Antibody Fv variants against a DUF3870 domain-containing protein

The binder covers a helical surface of a DUF3870 domain-containing protein from Clostridiaceae, where hydrophobic side chains lie among lysines and acidic residues. All structures here are predicted, and the binding outcomes are computed from them rather than measured.

Target sequence: MKRNKIFVSGYAKLPGGITATEVYTEIAMTAVLDRVTGKIYEIECTLVTNTAREYIKKLLAGRNIKDIDDMVKDIADNYFGIAKKAIIASLTNCYERYILITKSGNEDK

Starting Fv, numbered sequentially along each chain: VH: EVQLVQSGAEVKKPGSSVKVSCKASGYPFFTYALSWVRQAPGQGLEWMGVIDLLLDTTNYAQKFQGRVTITADESTSTAYMELSSLRSEDTAVYYCARRFTFRSYVFAYWGQGTLVTVSS VL: NFMLTQPHSVSESPGKTVTISCTRSSGDIGSNGVQWYQQRPGSAPTTVIYEGNQRPSGVPDRFSGSIDSSSNSASLTISGLKTEDEADYYCQSYDDSLKENVFGGGTKLTVL

The predicted pose of the binder on its target:
Amino acid sequence: MKRNKIFVSGYAKLPGGITATEVYTEIAMTAVLDRVTGKIYEIECTLVTNTAREYIKKLLAGRNIKDIDDMVKDIADNYFGIAKKAIIASLTNCYERYILITKSGNEDK
Amino acid sequence: EVQLVQSGAEVKKPGSSVKVSCKASGYPFFTYALSWVRQAPGQGLEWMGVIDLLLDTTNYAQKFQGRVTITADESTSTAYMELSSLRSEDTAVYYCARRFTFRSYVFAYWGQGTLVTVSS
Amino acid sequence: NFMLTQPHSVSESPGKTVTISCTRSSGDIGSNGVQWYQQRPGSAPTTVIYEGNQRPSGVPDRFSGSIDSSSNSASLTISGLKTEDEADYYCQSYDDSLKENVFGGGTKLTVL
Repeated sequence: MKRNKIFVSGYAKLPGGITATEVYTEIAMTAVLDRVTGKIYEIECTLVTNTAREYIKKLLAGRNIKDIDDMVKDIADNYFGIAKKAIIASLTNCYERYILITKSGNEDK
Repeated sequence: EVQLVQSGAEVKKPGSSVKVSCKASGYPFFTYALSWVRQAPGQGLEWMGVIDLLLDTTNYAQKFQGRVTITADESTSTAYMELSSLRSEDTAVYYCARRFTFRSYVFAYWGQGTLVTVSS
Repeated sequence: NFMLTQPHSVSESPGKTVTISCTRSSGDIGSNGVQWYQQRPGSAPTTVIYEGNQRPSGVPDRFSGSIDSSSNSASLTISGLKTEDEADYYCQSYDDSLKENVFGGGTKLTVL
């Protein structure tokens, strides 16, 4: 039986980051989602400070991954740290992973 | 609401360049990629290239590589398409188009189009 | 790379059903989804079908899309044809290898 709560992740490079093998900065957005409804039970991002991590968690947890446009708008409008674009890209990658997973589960019908 | 408003029609001589603008509103400008698509009179749609400010990438169709440059100014929420070494066959309506969200290959929003006429 | 081939024109009477085909020359038609755009004279294109069979909000349910793997083609079907459906129709898909969007040549629909 497929579990109702699923784990997805999305990665993105920080703006102005260096892609050299020794100096490479990415962030990860990780979420526990409801497979059927898209509800976000847990979500966190690998930002450096606790204030940033908790702000993003509070902004997104309990919402729905299917509401990606609204969540992206809220981050764009209210998060003014250097990682804004990377946060949005990583969240968008979680969304795309969710859609791919749920589409694959429907391909055999 | 998402709107894409383009600059006005232009008349150009062969060998010159044209720069068409596309001002976006109704969404955080950098969040979704913008493409340029052209249509010669009586002809079909032809994709030219894309800029993605979120990923900091540009891609151009092979046909236009070396002649097209797509840029953007985030402070004015405006994208630009510049086509150089113009020829008469470059006479066309030029559209900017924004992709939807998840399916980056769907053009959900289109500008009104900009007629560029190339004649001697 | 691949091409998308559409008939140059189709015509049909009001109230009838028309189907416009879009055939992919190489690779699988279903790999990146197929979009359909309607373009009326003097206007920008608008999306009527995306991802093979999905209908945007506001598009009448008489517009439908399908994929046929055996013929490597997509189809746009318009039932209950109305005179306002007279337009050019384009299919479009994405080429992963070239990282380019590919449009079909377009089909002029005439409603007689």

In the starting CDR-H1, heavy-chain P28 rests on target K73 and A76, F30 on target A76, K84, K85 and I88, and T31 on target V72, while Y32 hydrogen-bonds to target D69. Heavy-chain L53 and L54 in CDR-H2 and E74 in the framework gather around target K85. Heavy-chain F102 in CDR-H3 lies against target Y95 and E96.

In the first trial, heavy-chain L54V+F102I is predicted to be detrimental to binding relative to the start, which remains the reference. The shorter V54 keeps target I88 and A89 but loses K85. Heavy-chain I102 leaves target Y95 and E96 for D69 and V72, with a backbone hydrogen bond to D69. The smaller side chains may cover this surface less fully.

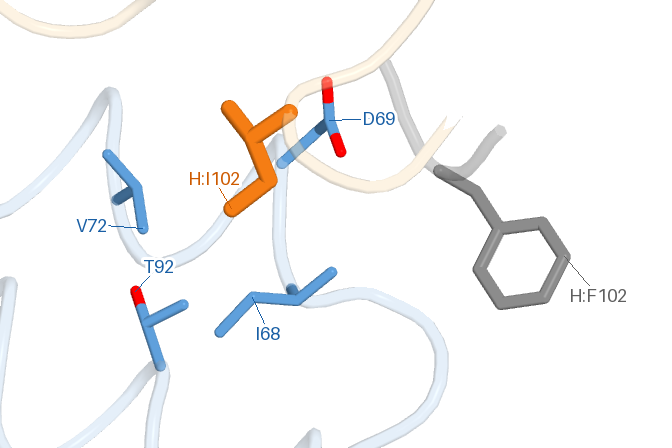
Heavy-chain F102I, with the old binder laid onto the new pose, shows the old side chain gray, the new one orange and target I68, D69, V72 and T92 blue. Only one of the repeated predictions is pictured each time, with dashes for its possible hydrogen bonds; only those that persist from model to model count as bonds in the text.

The heavy-chain T101K+R103Y variant is expected to bind more strongly than the reference. In CDR-H3, R103 only grazes target I99, whereas Y103 lies against target T92, Y95 and E96 and hydrogen-bonds to N93. Heavy-chain K101, like the threonine, just brushes target D69 and Y95, though its charge may suit the aspartate. Both mutations enter the reference.

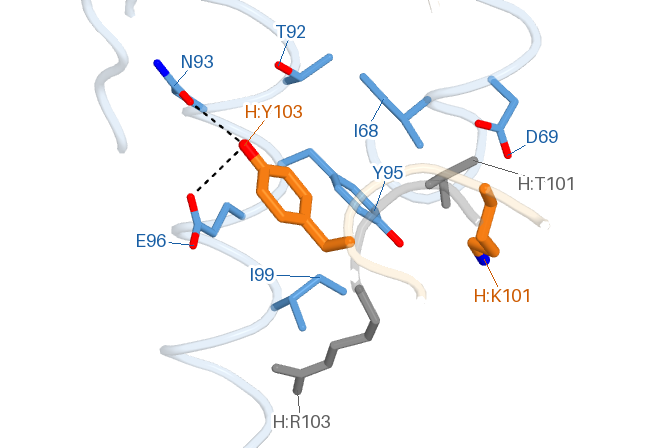
Heavy-chain T101K+R103Y is shown with target D69, T92, N93, Y95, E96 and I99.

Heavy-chain P28W+K101T leaves the modelled hold on the target far looser than the reference's. W28 keeps target A76 and trades K73 for a hydrogen bond and packing with D77. T101 gives up the positive charge near target D69. Elsewhere, heavy-chain F30, L53 and F102 lose contacts with target A76, K85 and Y95, respectively, which may outweigh the new bond.

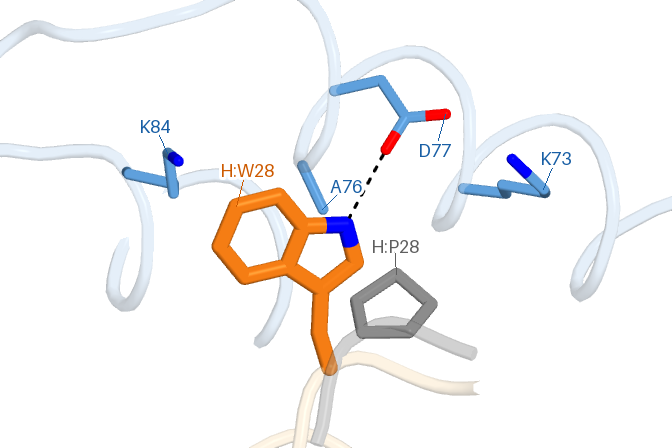
Heavy-chain P28W is shown with target K73, A76, D77 and K84.

With heavy-chain T31V+Y103R in place, the binder is predicted to underperform the reference. V31 meets target V72 as the threonine does. R103 keeps only target E96 from the tyrosine's patch, and heavy-chain L53 loses its backbone hydrogen bond to target K85. Either mutation could be responsible.

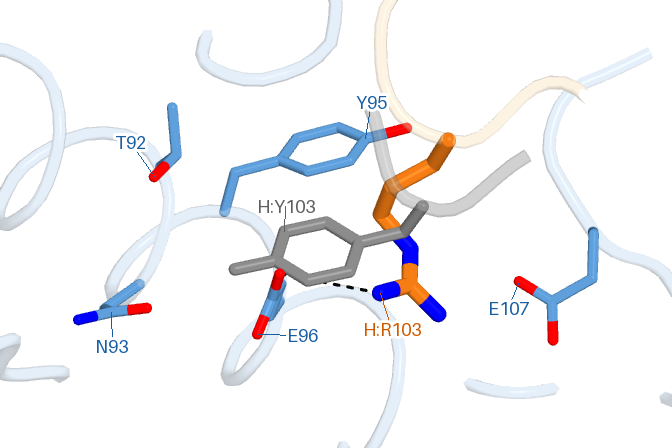
Heavy-chain Y103R appears with target T92, N93, Y95 and E96.

Heavy-chain T31V+K101T is computed to be detrimental to binding. V31 again sits on target V72, T101 skims target D69, and heavy-chain F102 slips off target Y95. Losing the hydroxyl at position 31 or the charge at 101 may matter, but this trial cannot separate them.

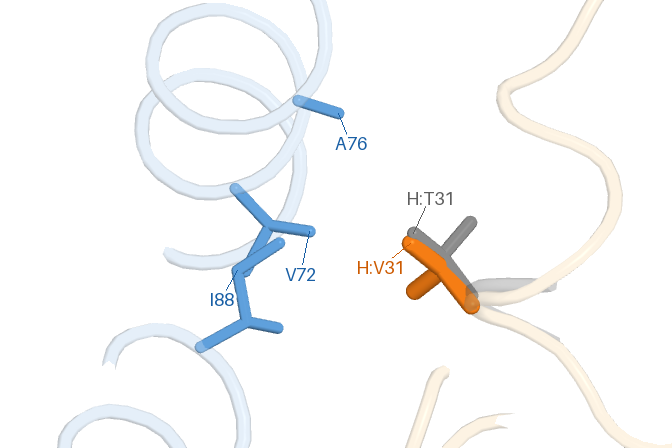
Heavy-chain T31V appears with target V72, A76 and I88.

The variant with heavy-chain Y32R + light-chain S31K is expected to bind far more weakly than the reference. R32 replaces the hydrogen bond to target D69 with a salt bridge, while heavy-chain F102 loses target Y95. In CDR-L1, where serine has no stable contact, K31 grazes target K103. Repulsion between those lysines, or loss of the tyrosine ring, may outweigh the new charge pair.

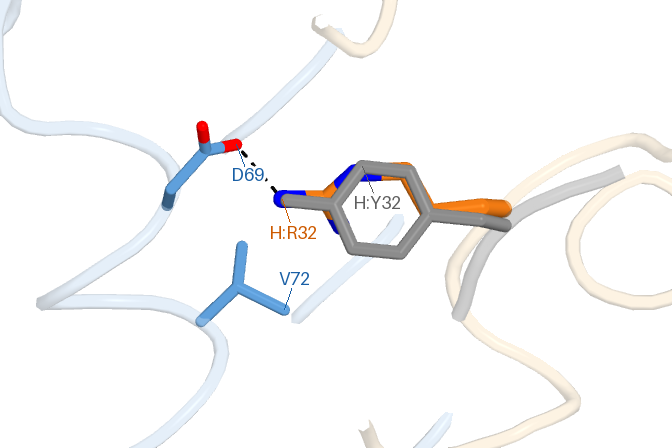
Heavy-chain Y32R is drawn with target D69 and V72.

Heavy-chain K101D+Y103I loosens the predicted hold relative to the reference. D101 makes no lasting contact, perhaps because target D69 repels it. I103 lies on target Y95, E96 and I99, but loses T92 and has no hydroxyl to offer N93. Heavy-chain F102 also parts from target Y95.

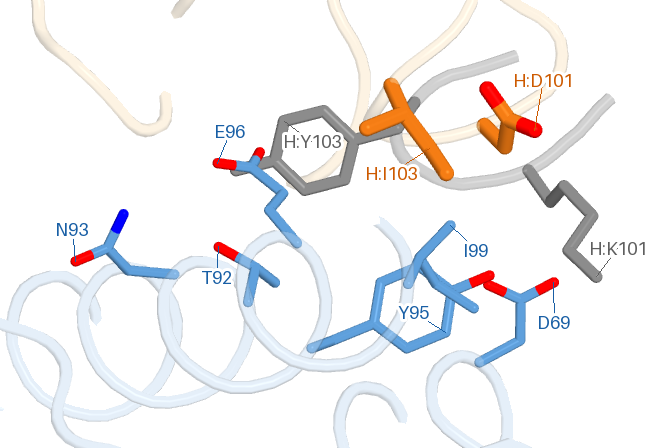
Heavy-chain K101D+Y103I is drawn with target D69, T92, N93, Y95, E96 and I99.

With heavy-chain L53Y+F102S, the binder is predicted to fall far short of the reference. The complex cannot be modelled reliably, so the new contacts are unknown. In the reference, L53 makes a backbone hydrogen bond to target K85, and F102 nestles among target I68, V72, T92 and Y95. Serine probably leaves that largely nonpolar patch uncovered, and tyrosine may crowd CDR-H2.

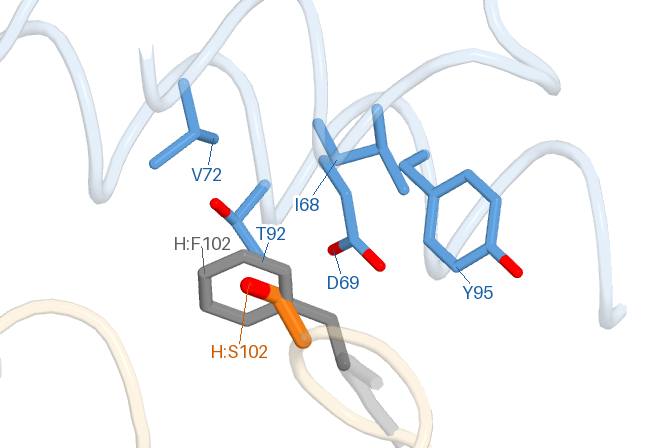
Heavy-chain F102S is shown with target I68, D69, V72, T92 and Y95.

For binding, heavy-chain P28L+Y103F is predicted to be highly detrimental. No dependable binding arrangement emerges. Phenylalanine lacks the hydroxyl that presumably bonds to target N93, and leucine removes proline's backbone constraint beside target K73 and A76, but neither is established as the cause.

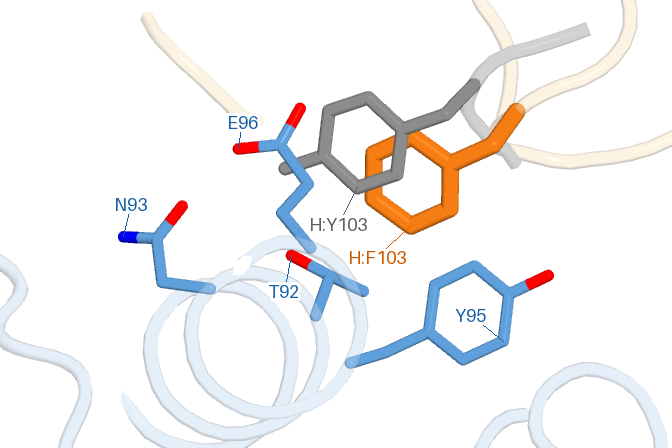
Heavy-chain Y103F is shown with target T92, N93, Y95 and E96.

The variant with heavy-chain L54A + light-chain D96S is expected to show much weaker binding than the reference. Its placement on the target is uncertain. Alanine is probably too short to replace leucine against target K85, I88 and A89. Light-chain D96 in CDR-L3 has no persistent target contact in the reference, though an indirect role is possible.

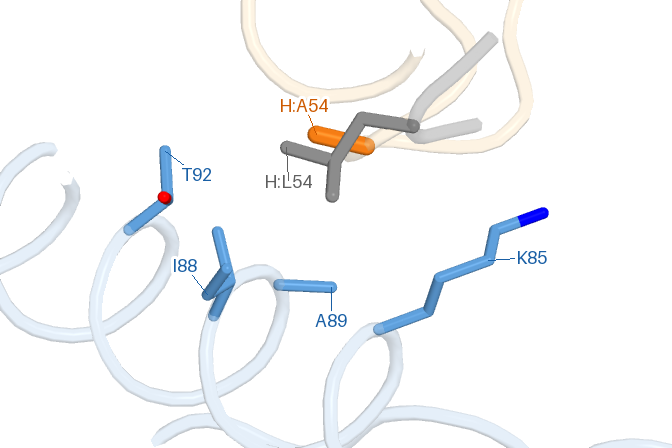
Heavy-chain L54A appears with target K85, I88, A89 and T92.

Heavy-chain P28I+K101D leaves the computed hold much looser than the reference's. The binder sits differently: I28 moves from target K73 and A76 to V72, and D101 leaves target D69 and Y95 for a salt bridge with R97. That bridge belongs to another pose and apparently does not compensate for leaving the old one.

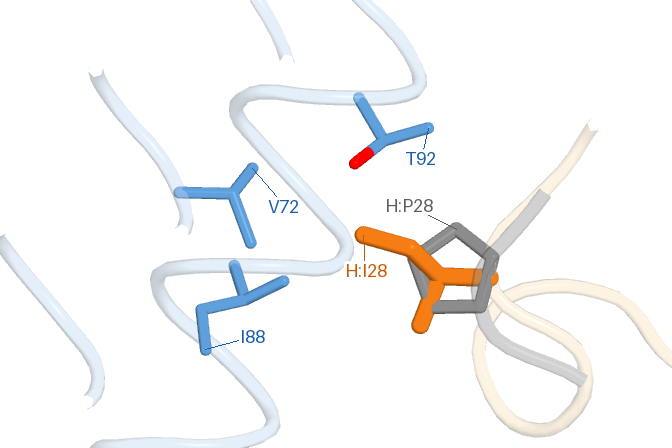
Heavy-chain P28I appears with target V72, I88 and T92, the old binder laid onto the new pose.

With heavy-chain L53I+L54I in place, the binder is predicted to trail the reference by a wide margin. No trustworthy pose remains to compare with the leucines' contacts at target K85, I88 and A89. Isoleucine is similarly hydrophobic but branches nearer the backbone, so shape may matter in CDR-H2.

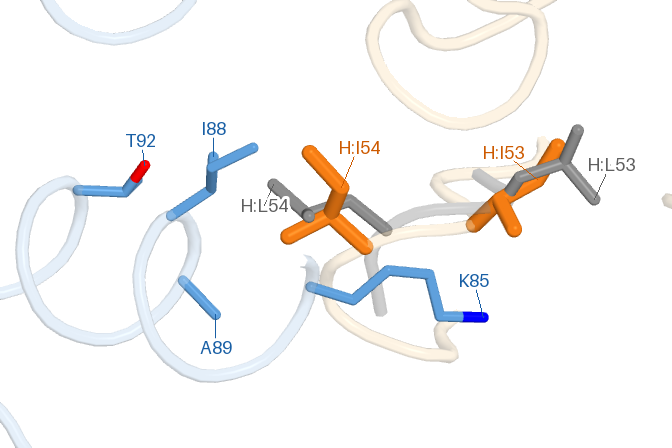
Heavy-chain L53I+L54I is drawn with target K85, I88, A89 and T92.

Heavy-chain P28W+Y103R is predicted to be beneficial for binding. W28 gives up target K73, keeps A76 and hydrogen-bonds to D77, plausibly through its indole NH. R103 leaves target T92 and N93 to lie along Y95, E96 and I99, forming a salt bridge with E96 despite nearby target K103. Heavy-chain L54 exchanges target K85 for T92, and F30 loses target A76. Heavy-chain F102 exchanges target Y95 for packing and a backbone hydrogen bond with D69.

Both mutations enter the reference. Each also occurs in an earlier losing pair, P28W with K101T and Y103R with T31V, so either those partners carry the penalty or the benefit depends on the combination.

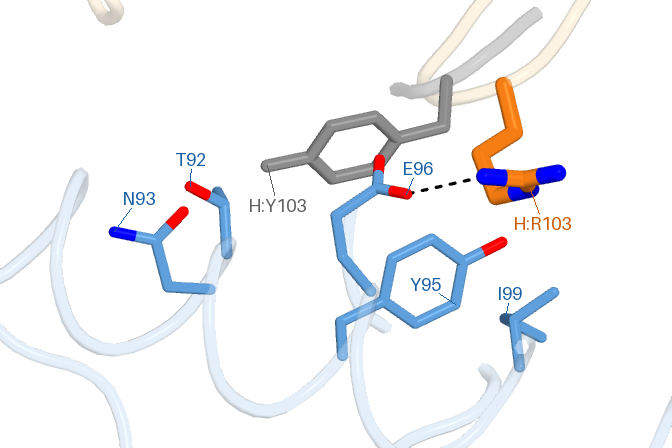
Heavy-chain Y103R is drawn with target T92, N93, Y95, E96 and I99.

The heavy-chain Y32N+L53Q variant is expected to bind far more weakly than this new reference. The shorter N32 scarcely reaches target D69 and loses the hydrogen bond, and heavy-chain F102 no longer packs against that aspartate. Q53 preserves the backbone bond to target K85, which tentatively points to position 32 as the larger problem.

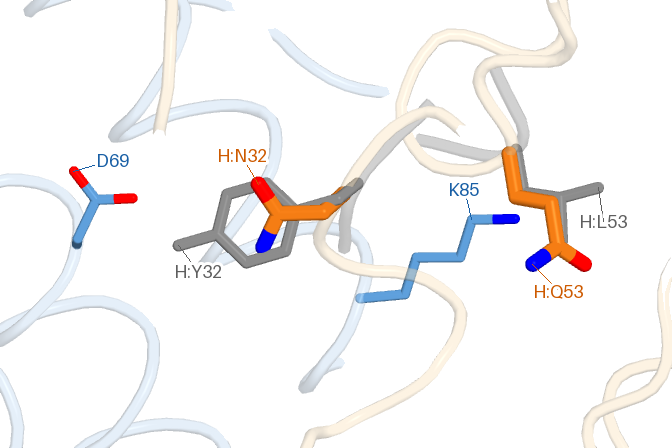
Heavy-chain Y32N+L53Q is shown with target D69 and K85.

Heavy-chain K101Y+R103Y makes the modelled hold far looser than the reference's. The pose changes, with Y101 leaving target D69 for E96 and L100. Y103 merely brushes target K109, and the arginine's salt bridge is gone. Since Y103 serves well alongside K101 earlier, removing both positive charges, or placing a ring at 101, is a likelier cause than Y103 alone.

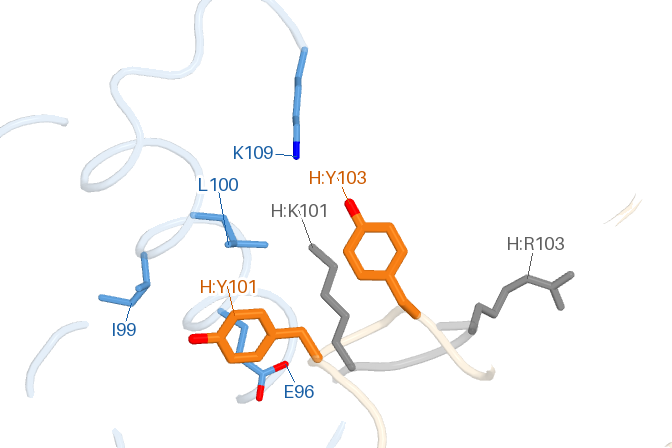
Heavy-chain K101Y+R103Y is shown with target E96, I99, L100 and K109, the old binder laid onto the new pose.

The best design overall comes from the heavy-chain P28W+Y103R trial. Because that restores the starting R103, it differs from the start only by heavy-chain P28W+T101K. Its predicted binding is far better than the start's, and its interface is modelled with confidence.

Final sequence: VH: EVQLVQSGAEVKKPGSSVKVSCKASGYWFFTYALSWVRQAPGQGLEWMGVIDLLLDTTNYAQKFQGRVTITADESTSTAYMELSSLRSEDTAVYYCARRFKFRSYVFAYWGQGTLVTVSS VL: NFMLTQPHSVSESPGKTVTISCTRSSGDIGSNGVQWYQQRPGSAPTTVIYEGNQRPSGVPDRFSGSIDSSSNSASLTISGLKTEDEADYYCQSYDDSLKENVFGGGTKLTVL

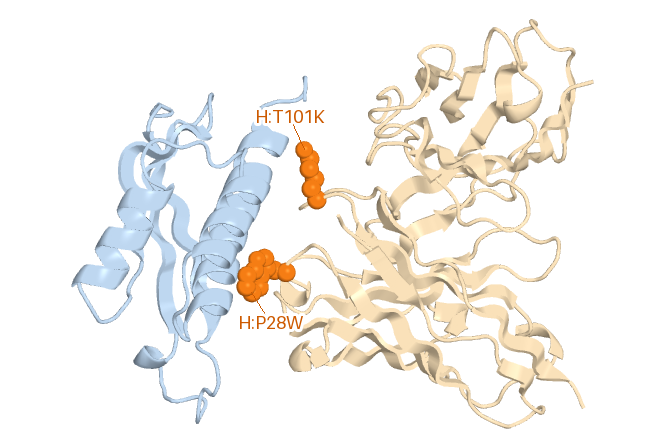
The whole complex shows the target pale blue, the binder pale orange and the heavy-chain P28W+T101K side chains as orange spheres.

The predictions favor an interface carried by the heavy chain, with a hydrophobic center: F30 against target K84, K85 and I88, L54 against target I88, A89 and T92, and F102 against target I68, V72 and T92. Around it, they favor hydrogen-bond donors and positive charges facing the target's acids, with heavy-chain W28 at target D77, Y32 and K101 at target D69, and R103 at target E96. Tyrosine is a workable alternative at heavy-chain 103 alongside P28 and K101. Heavy-chain T31 covers target V72, while target K85 takes a backbone hydrogen bond with heavy-chain L53 and a salt bridge with heavy-chain E74.

On the heavy chain, the predictions disfavor smaller or beta-branched residues at 54 and 102, leucine or isoleucine at 28, purely hydrophobic side chains at 103, and the replacements tried for T31, Y32, L53 and K101. Every trial changes two positions together, so these preferences are inferences about combinations, and an added hydrogen bond or salt bridge does not by itself ensure better predicted binding.